User: The target is a LytR/CpsA/Psr regulator C-terminal domain-containing protein from Cyanophyceae: MIVMVSGSRCIQELPTPAIISLNKIIELEFKVILGDAPGVDNLVQQYLKSQGYQNVTVYYAMFNGNGKPRNSNGFKTVGVYGNYVDRDQQMCAIANYGLAIWDGKSRGTAANIQRVKRTKVIFA

The starting design is an 87-residue minibinder: QSAEEEEERFERKKNVLFPFIQRAVQSPEGRAAYRAFADRLNALGGIDSREFRVFVETVDRLLSQGVNPDDFAGIFDSVFEAIARAR

Predicted complex (target, then binder):
Amino acid sequence: MIVMVSGSRCIQELPTPAIISLNKIIELEFKVILGDAPGVDNLVQQYLKSQGYQNVTVYYAMFNGNGKPRNSNGFKTVGVYGNYVDRDQQMCAIANYGLAIWDGKSRGTAANIQRVKRTKVIFA
Amino acid sequence: QSAEEEEERFERKKNVLFPFIQRAVQSPEGRAAYRAFADRLNALGGIDSREFRVFVETVDRLLSQGVNPDDFAGIFDSVFEAIARAR
């Protein structure tokens, strides 16, 4: 089972309900896919690393076929040809479930909520 | 085609939601109302994609019906009730 985690770039800490959801994902041994952005992406990567969870792949956009992930925290990475929308669409297409940690403002996170049918939305 | 038209209408409704939330969090009262609403939903384990759709559609409906757009607590309470009914 693959869980796409997404969320707002502007939050500075994960809310407790998000931590509870992540702990369940760890317990169930689901593969986690997520982006490389600041905010939720990086905070979730840091949390999963702190728990010793390694079944994580970080996706990043390769503009013009080039690029490096902004944040990967030592996890496996996958580069996606195109822009951030192309990256998110590829992740949403393979995900079985979604976990969105949303501040009420991020339009990109709101779009991903609609792309993955089985998404839980936690408010930041 | 009909599915595409439905998604376009939903996108327009999302464009109603985002400015509403932005206005709400500009005041202490609105920030408190938003926070209480978010905490209530988090206490239920968050919302799913279908309930997110109810959120967007309910805000659009209330504002279209001429509810006071600055009654943040009233609007968020109505949205919570609509989501709870949809469960």

Where do they meet?

Advisor: All structures here are computer models, and the effects on binding are predicted from them, not measured. The binder's three helices cover target W102, the D103 to K105 loop, the helix bearing R107 and Q114, and the following loop and strand through F123. Binder F18, F52 and F55 gather around target W102, while several polar side chains hydrogen-bond to the target's backbone. This design is the initial baseline.

User: What does N42T do?

Advisor: Binder N42, in helix 2, lies against target P17 and F123 and hydrogen-bonds to the F123 backbone. With threonine, predicted affinity falls sharply. T42 keeps only the P17 contact, probably because it is too short to reach the strand as the amide does.

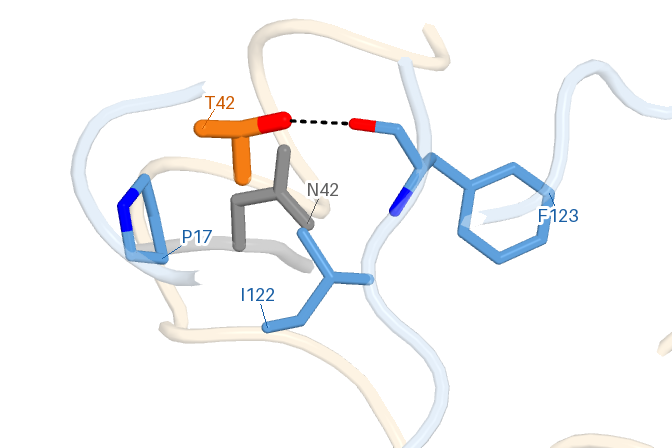
N42T is shown with the old side chain in gray, the new one in orange, and target P17, I122 and F123 in blue. Each close-up shows one of several predicted models, with close polar atoms joined by dashes; the description keeps to bonds found in a majority of the models.

User: How about I21Y?

Advisor: I21, in binder helix 1, rests on target G104. The variant comes out behind in the prediction. Tyrosine spreads over target D103, G104 and K105 and bonds to the D103 backbone, while binder Y34 and F37 gain contacts too. The ring may be too bulky to sit comfortably against this loop, despite the added contacts.

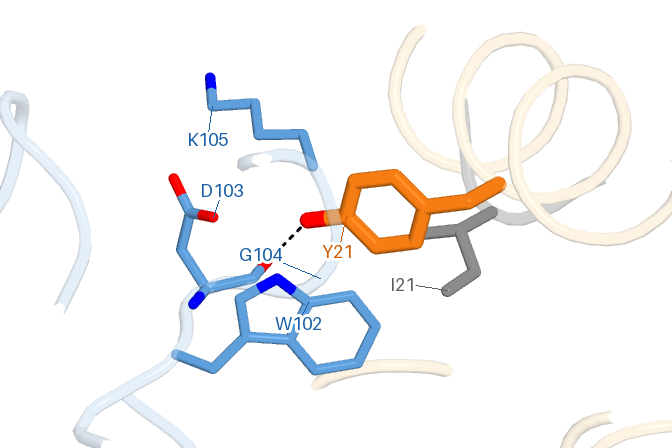
I21Y beside target W102, D103, G104 and K105.

User: What happens with Y34R?

Advisor: Binder Y34, in helix 2, hydrogen-bonds to the backbone of target D103. The change is predicted to destabilize the complex greatly. The arginine cannot be placed reliably, so any explanation is tentative, but a flexible chain may be a poor substitute for a ring that holds its hydroxyl in position.

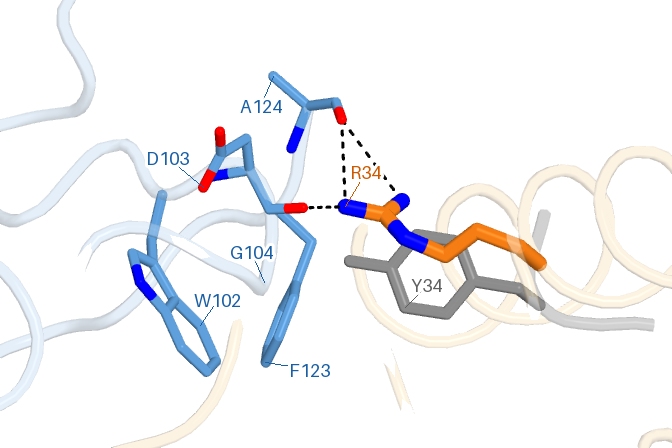
Y34R with target W102, D103, G104, F123 and A124.

User: And I47M?

Advisor: I47, in a binder loop, pairs backbone to backbone with target V121, and its side chain touches V121 and F123. Predicted affinity is about the same, so the baseline stays. Methionine preserves these contacts, and binder F37 now meets target F123. A flexible hydrophobic chain seems able to cover the same patch.

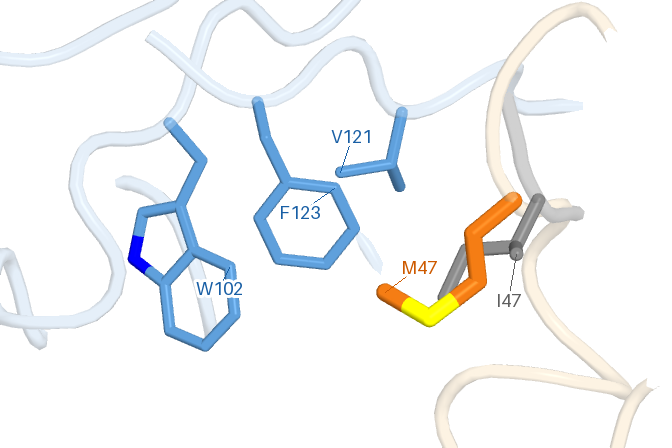
I47M near target W102, V121 and F123.

User: What about I47L?

Advisor: This replaces the same isoleucine on target V121 and F123. Predicted affinity decreases. Leucine retains both partners and the backbone bond, so the contacts do not explain the loss. Its branch lies farther from the backbone, which may fit less well than either isoleucine or unbranched methionine.

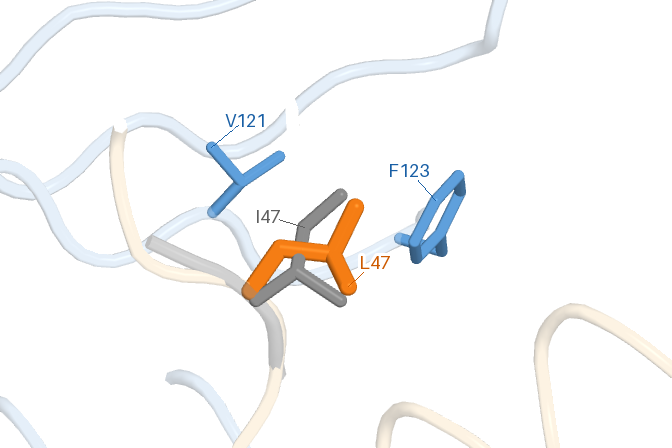
I47L next to target V121 and F123.

User: How does F52L fare?

Advisor: F52, in binder helix 3, sits against target W102, A110 and I113. Leucine is predicted to destabilize the complex. It loses A110, and nearby binder S49 loses its bonds to the backbone of target I113, V116 and T119, although binder I21 gains target K105. The full ring likely both fills this hydrophobic surface and positions the start of helix 3.

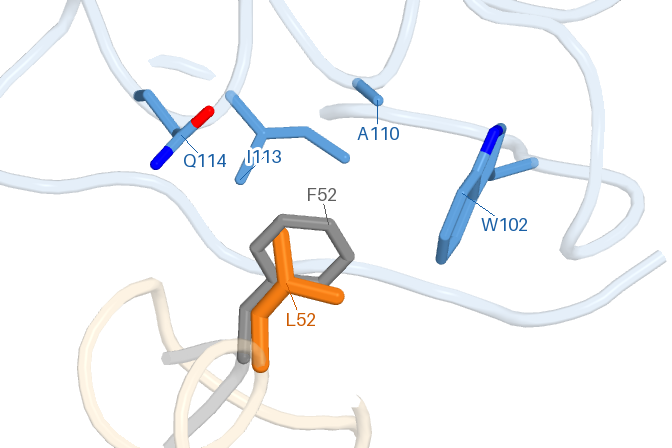
F52L among target W102, A110, I113 and Q114.

User: What does S49N do?

Advisor: Binder S49, in helix 3, hydrogen-bonds to the backbone of target I113, V116 and K117, and its own backbone pairs with target T119. Predicted affinity rises, and this variant becomes the baseline. Asparagine bonds to the backbone of I113, V116 and T119 and lies against K117 and T119. Its larger amide probably fills the turn after the target helix more fully while still satisfying exposed backbone groups.

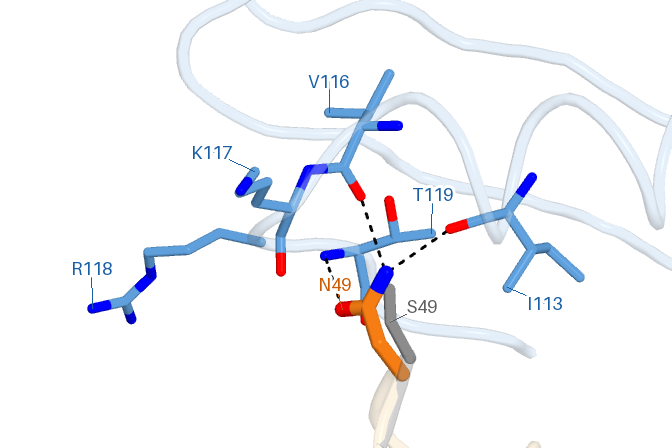
S49N with target I113, V116, K117, R118 and T119.

User: What if Q22E is added?

Advisor: Q22, in binder helix 1, has no lasting contact with the target. The variant comes out level in the prediction and is not kept. Glutamate finds no steady partner either, so its negative charge apparently gains little from nearby target K105.

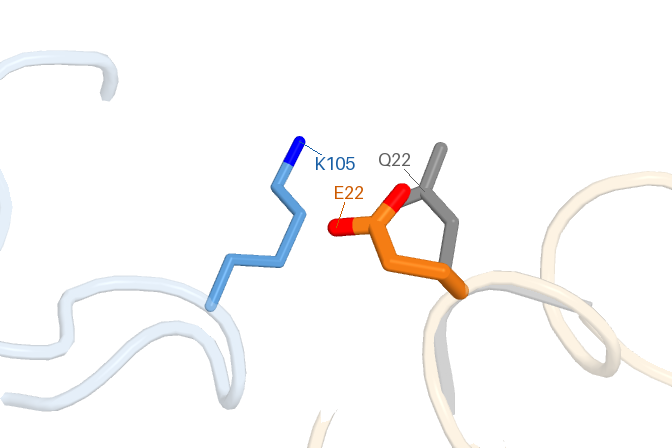
Q22E and target K105.

User: And I21V?

Advisor: The baseline still has isoleucine resting on target G104. Valine comes out ahead in the prediction, making I21V+S49N the baseline. V21 touches target G104 and K105, binder Q22 and V25 also reach K105, and binder Y34 settles against target D103. Trimming the side chain plausibly lets the target loop draw closer to these neighbors, consistent with tyrosine being too large.

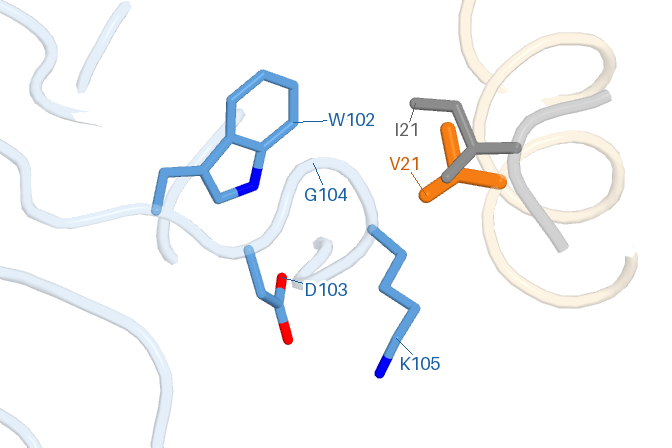
I21V beside target W102, D103, G104 and K105.

User: What happens with K14L?

Advisor: In this baseline, K14 in binder helix 1 lies along target Q114 and hydrogen-bonds to it. Predicted affinity falls with the change. Leucine makes no steady contact, binder E11 loses its own bond to Q114, and binder V21 and Q22 leave target K105. This spot appears to suit a long side chain with a polar tip.

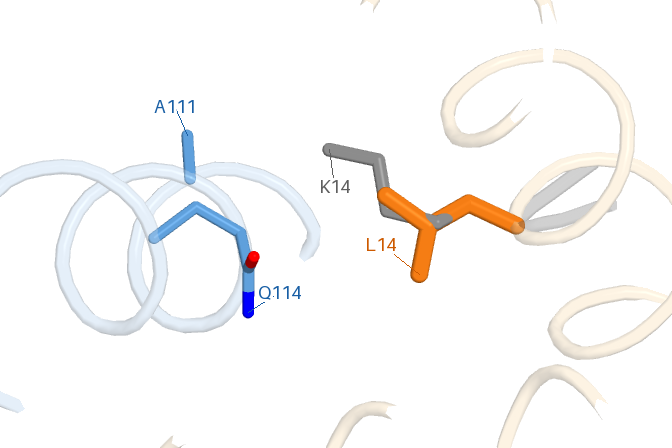
K14L near target A111 and Q114.

User: How about L41V?

Advisor: Binder L41, in helix 2, leans on target F123. Predicted affinity holds steady, and leucine stays. Valine still reaches F123, which suggests that a smaller hydrophobic group is enough here.

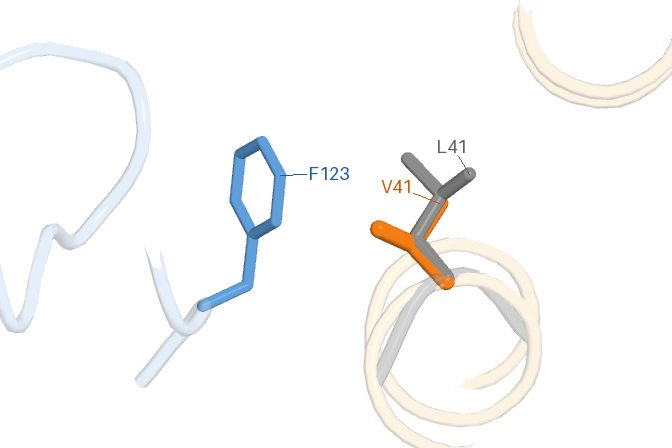
L41V next to target F123.

User: What does E11N do?

Advisor: E11, in binder helix 1, hydrogen-bonds to target Q114. The prediction puts the variant even with the baseline, so it is not carried forward. Asparagine keeps the bond, and binder L17 picks up target W102. The interaction seems to need a polar group but no charge.

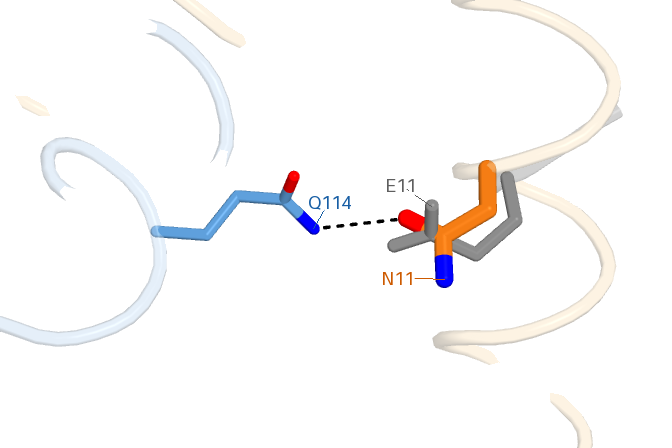
E11N with target Q114.

User: And G45T?

Advisor: G45, in a binder loop, only grazes target K120 and I122. The change is predicted to leave the complex about as stable as before, and glycine remains. Binder L17 gains target W102, but threonine itself merely brushes the same residues as glycine, probably sitting too far out to matter.

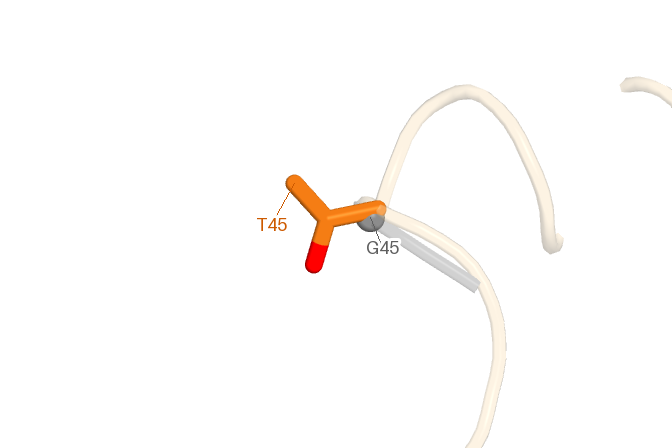
G45T, with no target residue close enough to be drawn.

User: How does L41K fare?

Advisor: This puts a charge in place of the leucine on target F123. Predicted affinity is essentially unchanged, and the baseline stands. Lysine still touches F123, binder L17 meets target W102, and binder Q22 bonds to target K105. Lysine's hydrocarbon stem likely supplies the modest nonpolar contact that valine also provides.

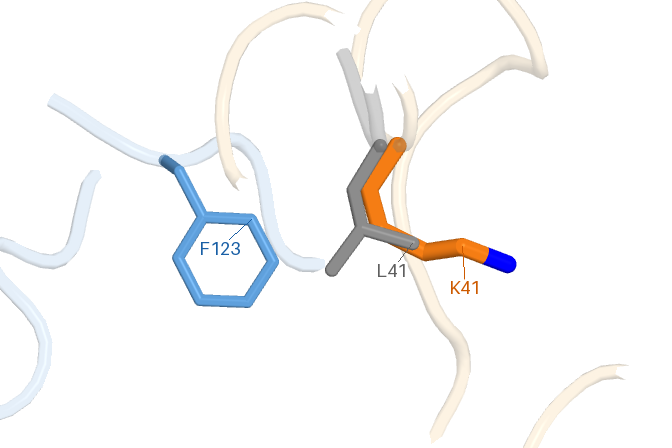
L41K beside target F123.

User: What about F10W?

Advisor: F10, in binder helix 1, rests against target Q114. The variant comes out far behind in the prediction. Tryptophan keeps that contact and adds a hydrogen bond to Q114, and binder Y34 gains one to the target G104 backbone. However, binder E11 loses its bond to Q114, binder K14 no longer lies along it, and binder V21 leaves target K105. The larger ring may crowd out the residues that share Q114.

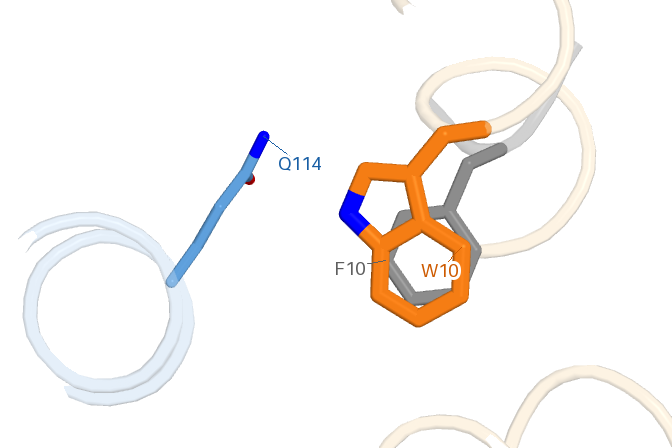
F10W near target Q114.

User: What happens with V21W?

Advisor: Binder V21 touches target G104 and K105. Predicted affinity decreases steeply. Tryptophan covers target D103 through K105 and bonds to the D103 and G104 backbone, and binder N49 gains contacts as well. Meanwhile the bonds from binder N15 to target R107 and from binder Y34 to target D103 disappear, and binder Q22 leaves K105. As with tyrosine, bulk here probably disturbs how the loop sits against the binder.

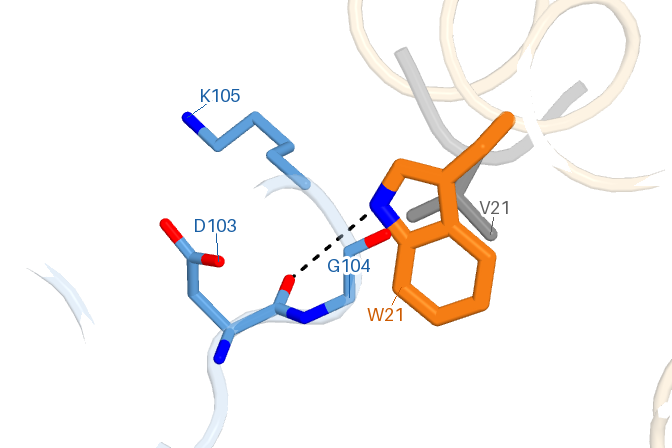
V21W with target D103, G104 and K105.

User: And N15S?

Advisor: N15, in binder helix 1, hydrogen-bonds to target R107. Predicted affinity hardly moves, and asparagine is retained. Serine has no steady contact with the target, so the original bond seems to contribute little, perhaps because water can satisfy the arginine equally well.

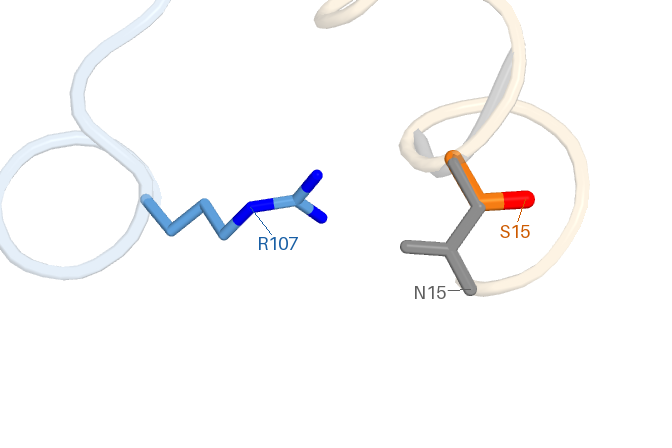
N15S and target R107.

User: What does F55V do?

Advisor: F55, in binder helix 3, spans target W102 and F123. The variant comes out neither ahead nor behind in the prediction and is not adopted. Valine loses both contacts and binder V25 leaves target K105, while binder L17 gains W102. That may compensate in part, but the contacts do not fully explain the tolerance.

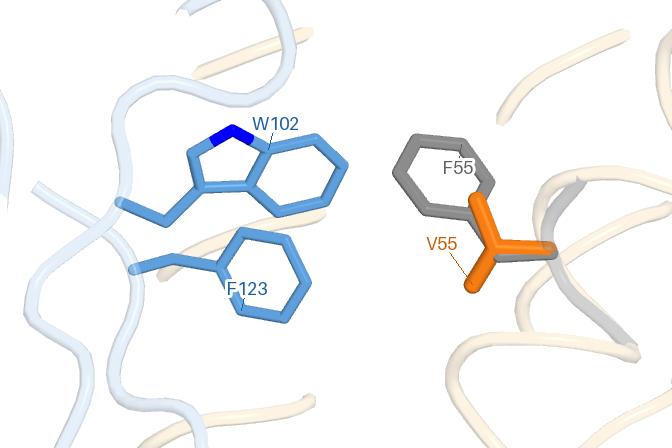
F55V near target W102 and F123.

User: Which design is best overall?

Advisor: It is I21V+S49N, which comes out far ahead of the starting design in the prediction and has a confidently modelled interface. Its sequence is: QSAEEEEERFERKKNVLFPFVQRAVQSPEGRAAYRAFADRLNALGGIDNREFRVFVETVDRLLSQGVNPDDFAGIFDSVFEAIARAR

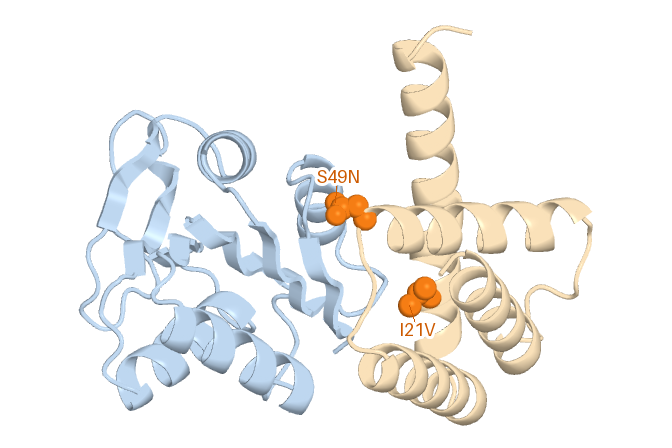
The whole final complex, with the target in pale blue, the binder in pale orange, and the changed side chains V21 and N49 as orange spheres.

User: What does this target want from a binder?

Advisor: The predictions favor polar side chains that reach the target's exposed backbone: binder N42 at target F123, binder Y34 at target D103, and binder N49 in the turn from target I113 to T119. They also favor well-shaped hydrophobic groups, with phenylalanine at binder position 52 against target W102, A110 and I113, and isoleucine or methionine at binder position 47 over target V121 and F123. Binder position 21 does best with a small valine facing the target's G104 loop. Around target Q114, the favored arrangement is binder F10 and K14, with either glutamate or asparagine at 11.

Binder positions 15, 22, 41, 45 and 55 tolerate the single changes tried, while F18 contacts the target but is untested. The predictions argue against large rings at binder position 21, tryptophan at 10, leucine at 14, 47 or 52, arginine at 34 and threonine at 42. They favor side chains that fit alongside their neighbors over bulkier ones that add a hydrogen bond at the expense of the surrounding fit.